The target was the large ribosomal subunit protein bL17.

Target sequence: MRHQKRTHKLGRDTQHRSALIANLAKELIEHKRIKTTLIKAKALRPFAEKLITLAKKGTLHARRLVVRKIHSKKAARLLFKEIAPQMQGRIGGYVRIYKMGNRLSDGAKMALIEWTEGQVPVENQKAQKAE

Starting nanobody, numbered sequentially along its chain: QLQLVESGGGLVQPGGSLRLSCEASGFTVSSYAMAWYRQAPGKQRELVAFISRSGSIIYADSVKGRFTISRDNAKNTVYLQMNSLRPEDTAIYYCAKYSDSGGSVAEQYWGKGTPVTVSS

This is the structural model for those sequences.
């Protein structure tokens, strides 16, 4: 069996991947910083920055789009009310990724991803692995 | 010129304590994320402690409750207080500065390292 022959499964892999990214975005919004693999952090970055771009518009339409993308009214409210306002003076670069070295169990390259602006430094004890 | 100079390493018995210092020059430690890493012989360098620009702190699970990272902005220095040391803490300890540039991923600039040996 060839592991590359997944044309039919691509739609399922894409939907699974989209759900994974949306869940990671919810965690980033709720906890302000999360630990995950470097690959997942890089995949999350453009998605998370798009959410900020929408939230900076501040419209009801943008809010509804965000709710559709992350499947959470609670996380969308946090994004619009608490995170995006702190980004109004910034153009791009809304998240920062730090290399954290390799996980011992499988050698995966780990990273921390956080919002670049914010006044909430106290979430470091609750940083989470999201894989 | 950027420099990170680690000091405070040495030989210590199990259960003992050490405080490592990382003096920075060429930049202000409060303006960057800083970290301590360690590397035992034959192993990959691993995170020990991380402190963000805003002061948020992360520890490796293996050192939580025993190690404390802090910084003294007046001395431009980052510390690692290591208590209840165990033989498995034996390693070369490295201070790291993260870049703040707008690249997609912040990368480490490493100090020279200070050796720590924990043995009876």
């Amino acid at each position: 069996m060839r592991h590359q022959k997944r044309t039919h499964k691509l739609g399922r892999d894409t939907q699974h991947r989209s759900a994974l990214i949306a869940n990671l975005a919810k965690e980033l919004i709720e906890h302000k910083r999360i630990k995950t693999t470097l690959i997942k952090a890089k995949a999350l970055r453009p998605f998370a920055e798009k959410l900020i771009t929408l939230a900076k518009k501040g419209t009801l339409h943008a809010r509804r789009l965000v709710v559709r993308k992350i499947h959470s009214k609670k996380a969308a409210r946090l994004l619009f009310k608490e995170i995006a306002p702190q980004m109004q003076g910034r153009i791009g670069g809304y998240v920062r990724i730090y290399k954290m070295g390799n996980r011992l169990s499988d050698g995966a390259k780990m990273a921390l991803i956080e919002w670049t602006e914010g006044q909430v430094p106290v979430e470091n004890q609750k940083a989470q692995k999201a894989e | 010129q950027l420099q990170l100079v680690e000091s405070g390493g040495g030989l210590v018995q199990p259960g003992g304590s050490l405080r490592l210092s990382c003096e920075a020059s060429g930049f202000t430690v409060s303006s960057y994320a800083m970290a301590w890493y360690r590397q035992a012989p034959g192993k990959q360098r691993e995170l020990v402690a991380f402190i963000s620009r805003s002061g948020s702190i992360i520890y490796a699970d293996s050192v939580k409750g025993r190690f404390t990272i802090s910084r003294d902005n007046a001395k431009n220095t980052v510390y690692l207080q290591m208590n209840s040391l165990r033989p498995e803490d034996t390693a070369i300890y490295y201070c790291a500065k993260y870049s703040d540039s707008g690249g997609s991923v912040a990368e480490q600039y490493w100090g020279k390292g200070t050796p720590v040996t924990v043995s009876s």

All structures and binding effects described here were predicted by computation, and none was measured in a laboratory.

The first variant carried I57Y in the binder's CDR2 and performed about as well as the starting design in silico. I57 had only grazed target N124, and the tyrosine found no lasting partner. Elsewhere, binder R53 came to rest against target R96, while A106 lost its backbone hydrogen bond to target K99 and E107 its packing on that lysine. The starting sequence remained the working design.

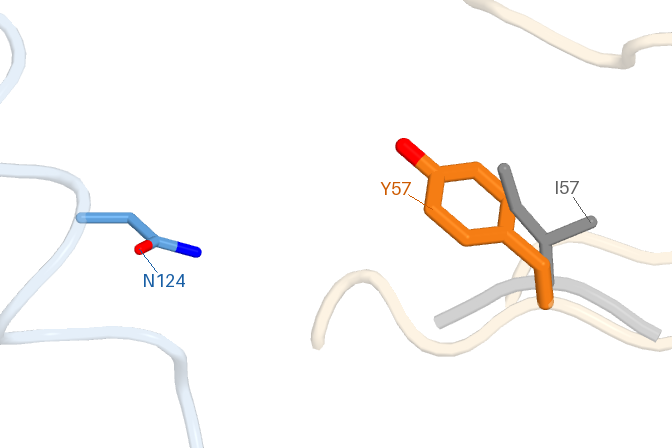
The I57Y swap is shown near target N124, with the old side chain gray, the new one orange and the target blue. Throughout, dashed lines are the polar contacts of just the one model drawn; the text counts only contacts that most of the models share.

With Y98I in CDR3, the nanobody became a far poorer predicted binder. Binder Y98 had lain against the target's own Y98 and hydrogen-bonded to the backbone of target K99. The variant could not be placed reliably on the target and was dropped. Isoleucine is hydrophobic but has neither ring nor hydroxyl, which suggested that hydrophobicity alone was insufficient here.

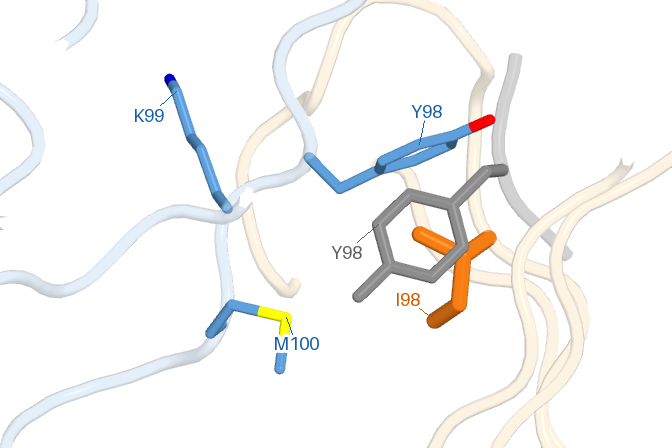
Binder Y98I is shown with target Y98, K99 and M100.

R53F/Y98F/E107Q, spanning CDR2 and CDR3, underperformed the working design by a wide margin in silico and gave no dependable model of the complex. R53F removed a positive charge near target R96, which in principle relieves repulsion. However, Y98F removed the hydroxyl able to bond to the target K99 backbone, and E107Q removed the charge that paired with the K99 side chain. Either loss could have mattered, but their effects were not separated.

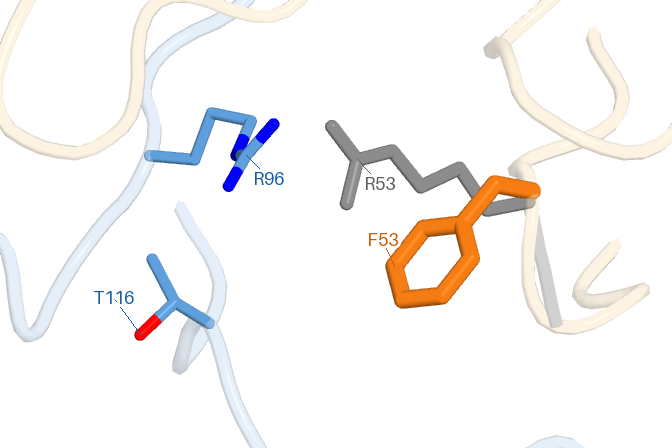
R53F, laid onto the earlier design's pose, is shown with target R96 and T116.

The single swap Y98Q was computed to be strongly unfavorable, and its binding mode was uncertain. Glutamine can form hydrogen bonds but offers no aromatic face to target Y98. Together with the isoleucine result, this suggested that the binder needed the tyrosine's combination of shape, reach and polarity.

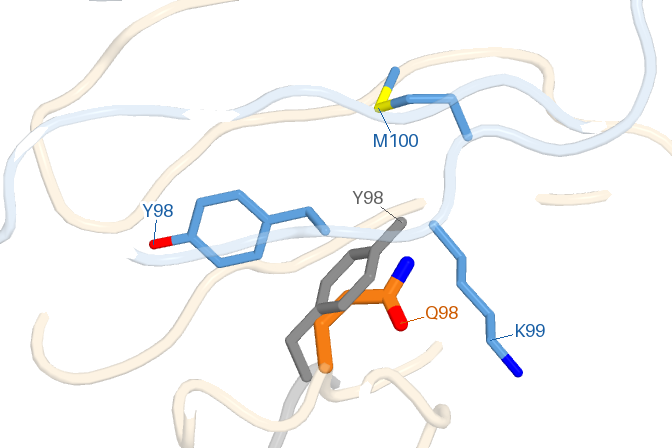
Binder Y98Q appears beside target Y98, K99 and M100.

The CDR3 pair S104G/E107D was computed to be roughly neutral. The binder shifted, and position 104 exchanged a backbone hydrogen bond to target R45 for bonds to the main chain of target V95 and I97. The shorter D107 kept the salt bridge to target K99 without the packing, and binder A106 lost its backbone bond to K99. Gains and losses appeared to cancel, and neither swap was kept.

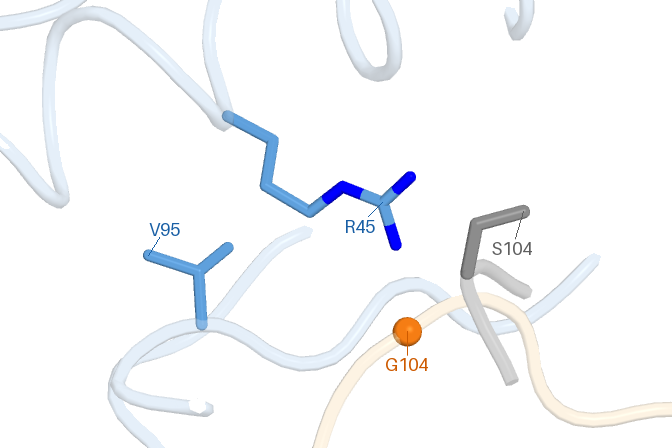
S104G is shown with target R45 and V95.

A33P/Y98S/E107Y gave a much poorer predicted binder, with no trustworthy placement. Binder A33 in CDR1 and Y98 in CDR3 had both rested on target Y98, while E107 had paired with target K99. Serine was probably too short to replace the tyrosine, proline may have strained CDR1, and Y107 could not form the salt bridge. The loss could not be assigned to any one swap.

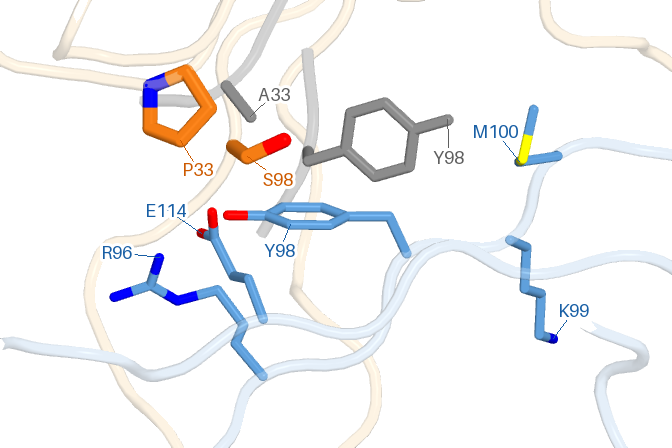
Binder Y98S and A33P are shown with target R96, Y98, K99, M100 and E114.

F50K/S56W/V105W underperformed severely in silico and yielded no reliable complex. In CDR2, F50 had covered target Y98, M100 and L112, and S56 had hydrogen-bonded to target R33. In CDR3, V105 had nestled against target L38, K42, I97 and K99. A charge on the hydrophobic patch and crowding by either tryptophan were all plausible causes.

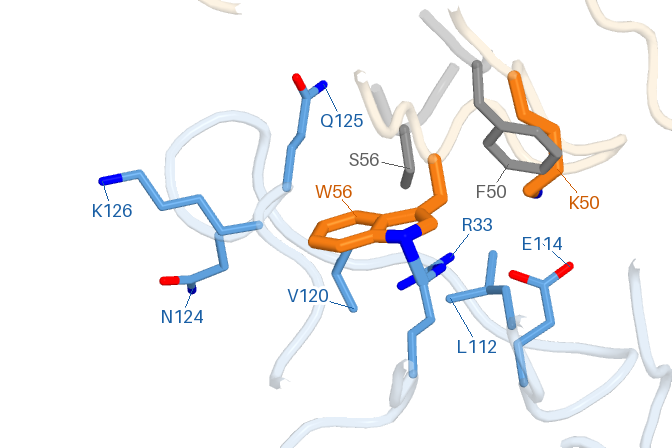
S56W and F50K are shown with target residues including R33, L112 and E114.

The CDR2 swap I58L outperformed the working design in silico. Isoleucine had packed against target L112, whereas leucine only brushed target R33, K35 and L112. The binder shifted, however, and the backbone of neighboring I57 gained a hydrogen bond to target R33. Moving the side-chain branch away from the backbone may have let this segment settle more favorably. The variant became the working design.

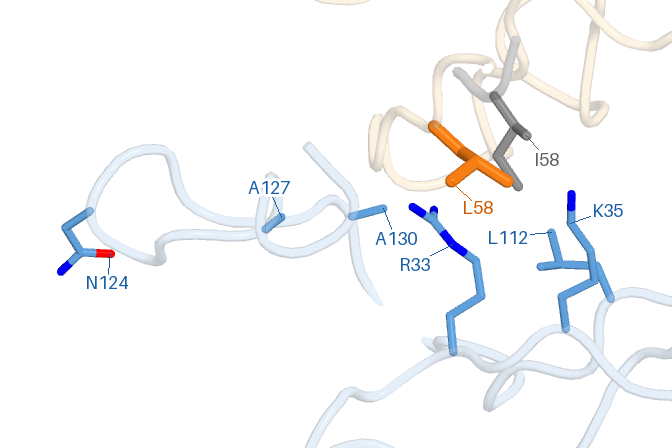
I58L is shown with target residues including R33, K35 and L112.

D100Q/G103Y/E107W, all in CDR3, was computed to be unfavorable and was discarded. D100 had formed a salt bridge with target R96 and E107 had leaned on target K99, but neither replacement held a stable contact. Y103 preserved the backbone hydrogen bond to target R45, although binder S104 lost its own. Removing two acidic residues probably suited this basic surface poorly.

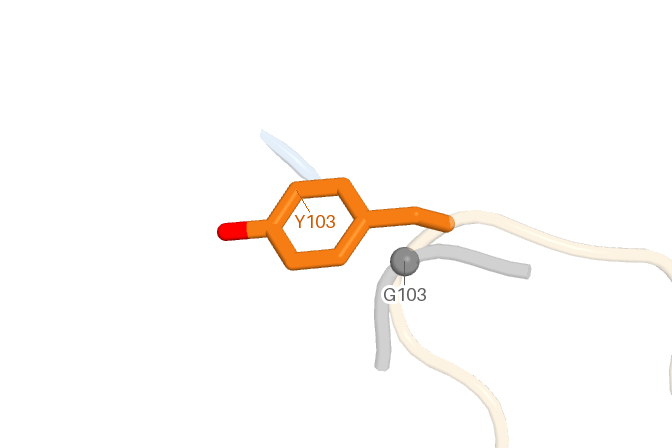
G103Y is shown with the old binder laid onto the new pose and no target residue close enough to draw.

S54G/L58I/S104D made neither a better nor a poorer predicted binder. In CDR2, G54 gave up serine's hydrogen bond and packing with target E117, while I58 packed against target R33 and L112. D104 retained the backbone bond to target R45. Binder Q44 and S56 gained hydrogen bonds to target N102 and R33, respectively, but I57 lost its bond to R33. These exchanges seemed to balance, and the working design kept L58.

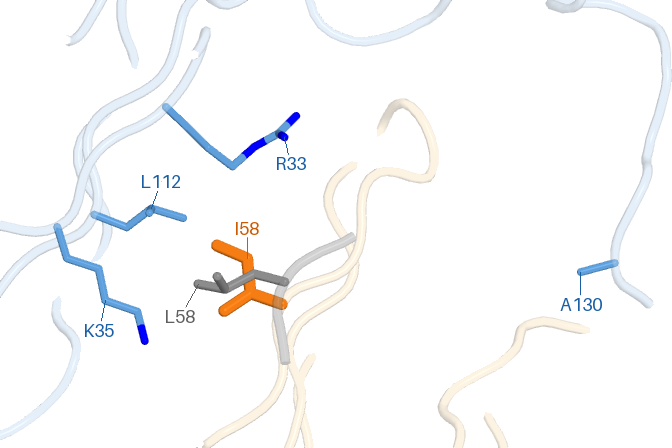
L58I appears with target R33, K35, L112 and A130.

S31N/S52N/S104G, one swap in each CDR, produced a better predicted binder. S52 had scarcely reached target E114, whereas the longer asparagine packed against it and formed a hydrogen bond, as suits an amide beside a carboxylate. Position 31 made no persistent contact before or after, and G104 kept the backbone bond to target R45. Binder S56 also bonded to target R33, and L58 settled against target L112. N52 offered the most direct explanation, though it was not tested alone. All three swaps entered the working design.

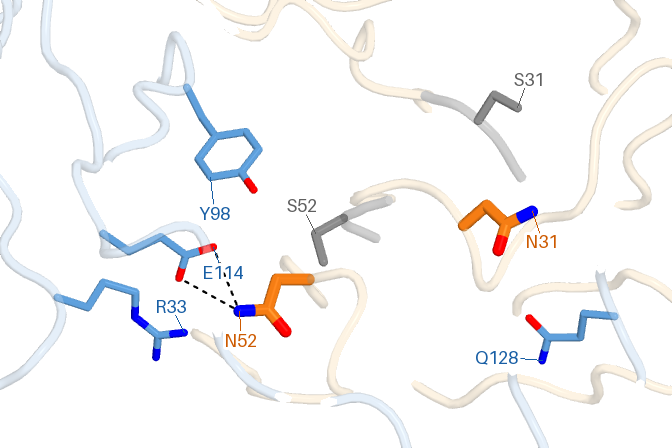
S52N and S31N are shown with target R33, Y98, E114 and Q128.

In silico, S56T/Q108P underperformed that design. T56 touched target R33 without serine's hydrogen bond, and proline, which has no donor group, lost the bond from binder Q108 to the target K99 backbone. The binder shifted, losing the packing of N52 on target E114 and the bond from I57 to R33. New backbone bonds from G104 to target V95 and I97 apparently did not compensate, and the pair was set aside.

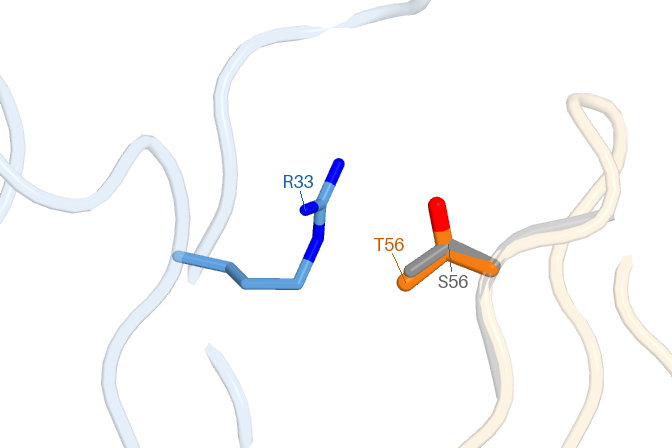
S56T is shown beside target R33, with the old binder laid onto the new pose.

N31R/F50E/G102A was computed to be highly unfavorable, leaving no credible bound arrangement. N31 had lacked a regular partner, and G102 had only skimmed target G93, V95 and R96. F50E was the likeliest cause, because it replaced the ring covering target Y98, M100 and L112 with a carboxylate. Both charges had now fared badly at position 50, though always alongside other swaps.

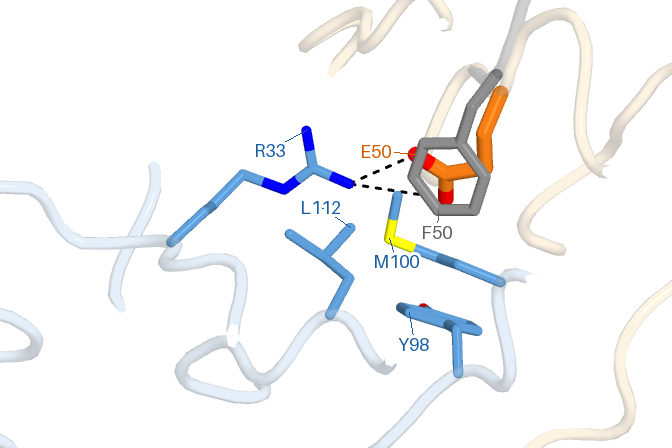
F50E is shown with target R33, Y98, M100 and L112.

S56R/Y98R/A106I was a far poorer predicted binder and could not be positioned with confidence. The arginines replaced hydrogen-bonding partners of target R33 and K99, probably bringing like charges together. Binder A106 had touched target Y98 and paired with the main chain of target I97 and K99, where a branched residue might fit poorly. Given the earlier single swaps, losing binder Y98 could have been enough.

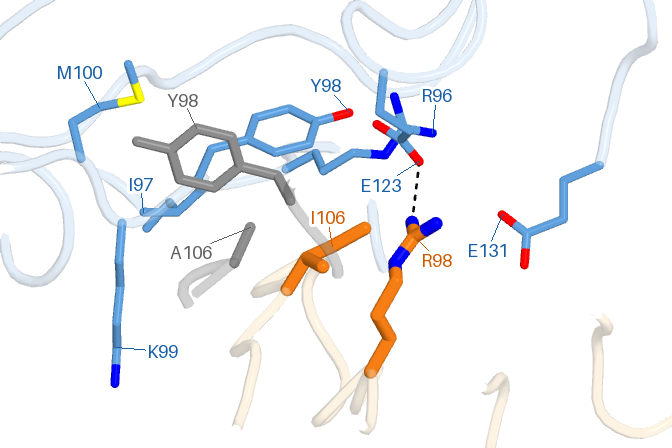
Binder A106I and Y98R are shown with target residues including R96, I97, Y98, K99 and M100.

S54G/A106E was computed to be favorable, and both swaps were kept. In CDR3, E106 preserved the backbone bonds to target I97 and K99 and the contact with target Y98, while adding packing against I97. Its charge may have suited the basic surroundings, although it formed no salt bridge. In CDR2, position 54 merely traded glancing contacts with target Q119 and V120 for one with E117. The contacts pointed toward A106E, but no variant isolated it.

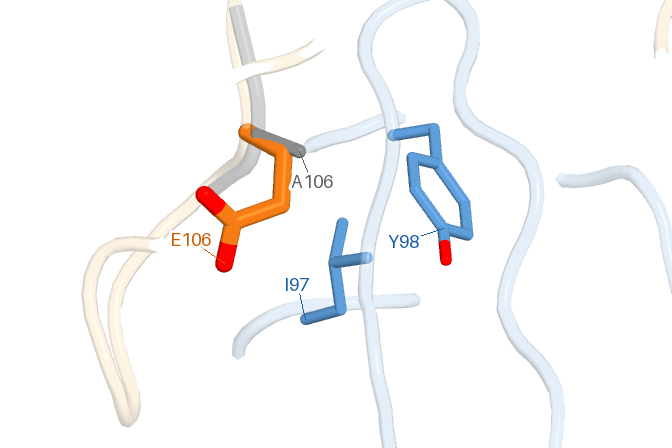
A106E is shown with target I97 and Y98.

The best design overall carried S31N/S52N/S54G/I58L/S104G/A106E. It was a far better predicted binder than the starting nanobody, and its interface was modelled with confidence.

Final sequence: QLQLVESGGGLVQPGGSLRLSCEASGFTVSNYAMAWYRQAPGKQRELVAFINRGGSILYADSVKGRFTISRDNAKNTVYLQMNSLRPEDTAIYYCAKYSDSGGGVEEQYWGKGTPVTVSS

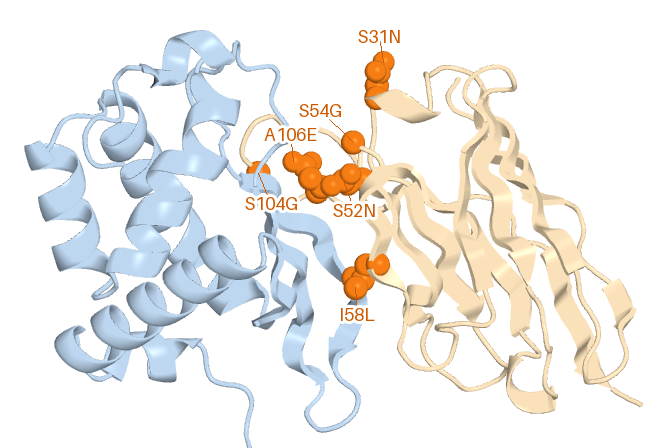
The final complex is shown with the target pale blue, the binder pale orange and the side chains that differ from the start as orange spheres.

The predictions favored a binder built around the target strand from R96 to M100. Binder Y98 was the clearest requirement, since every variant replacing it fared far worse. Aromatic F50, small A33 and aliphatic L47 and L58 covered the patch formed by target Y98, M100 and L112, while V105 lay against target L38, K42, I97 and K99. The backbone of binder E106 paired with the strand, and Y37 and Q108 added hydrogen bonds to the target K99 backbone.

Around this core, the predictions favored complementary polar groups: acidic D100 and E107 opposite target R96 and K99, basic R53 opposite target E117, an amide at 52 for target E114, and serine at 56 for target R33. Binder positions 103 and 104 reached target R45 through the backbone, so glycine sufficed. The changes to avoid were replacing binder Y98 and, on the less direct evidence of combined swaps, placing charge at 50, adding bulk at 56 or 105, introducing proline at 108, or removing the acids at 100 and 107.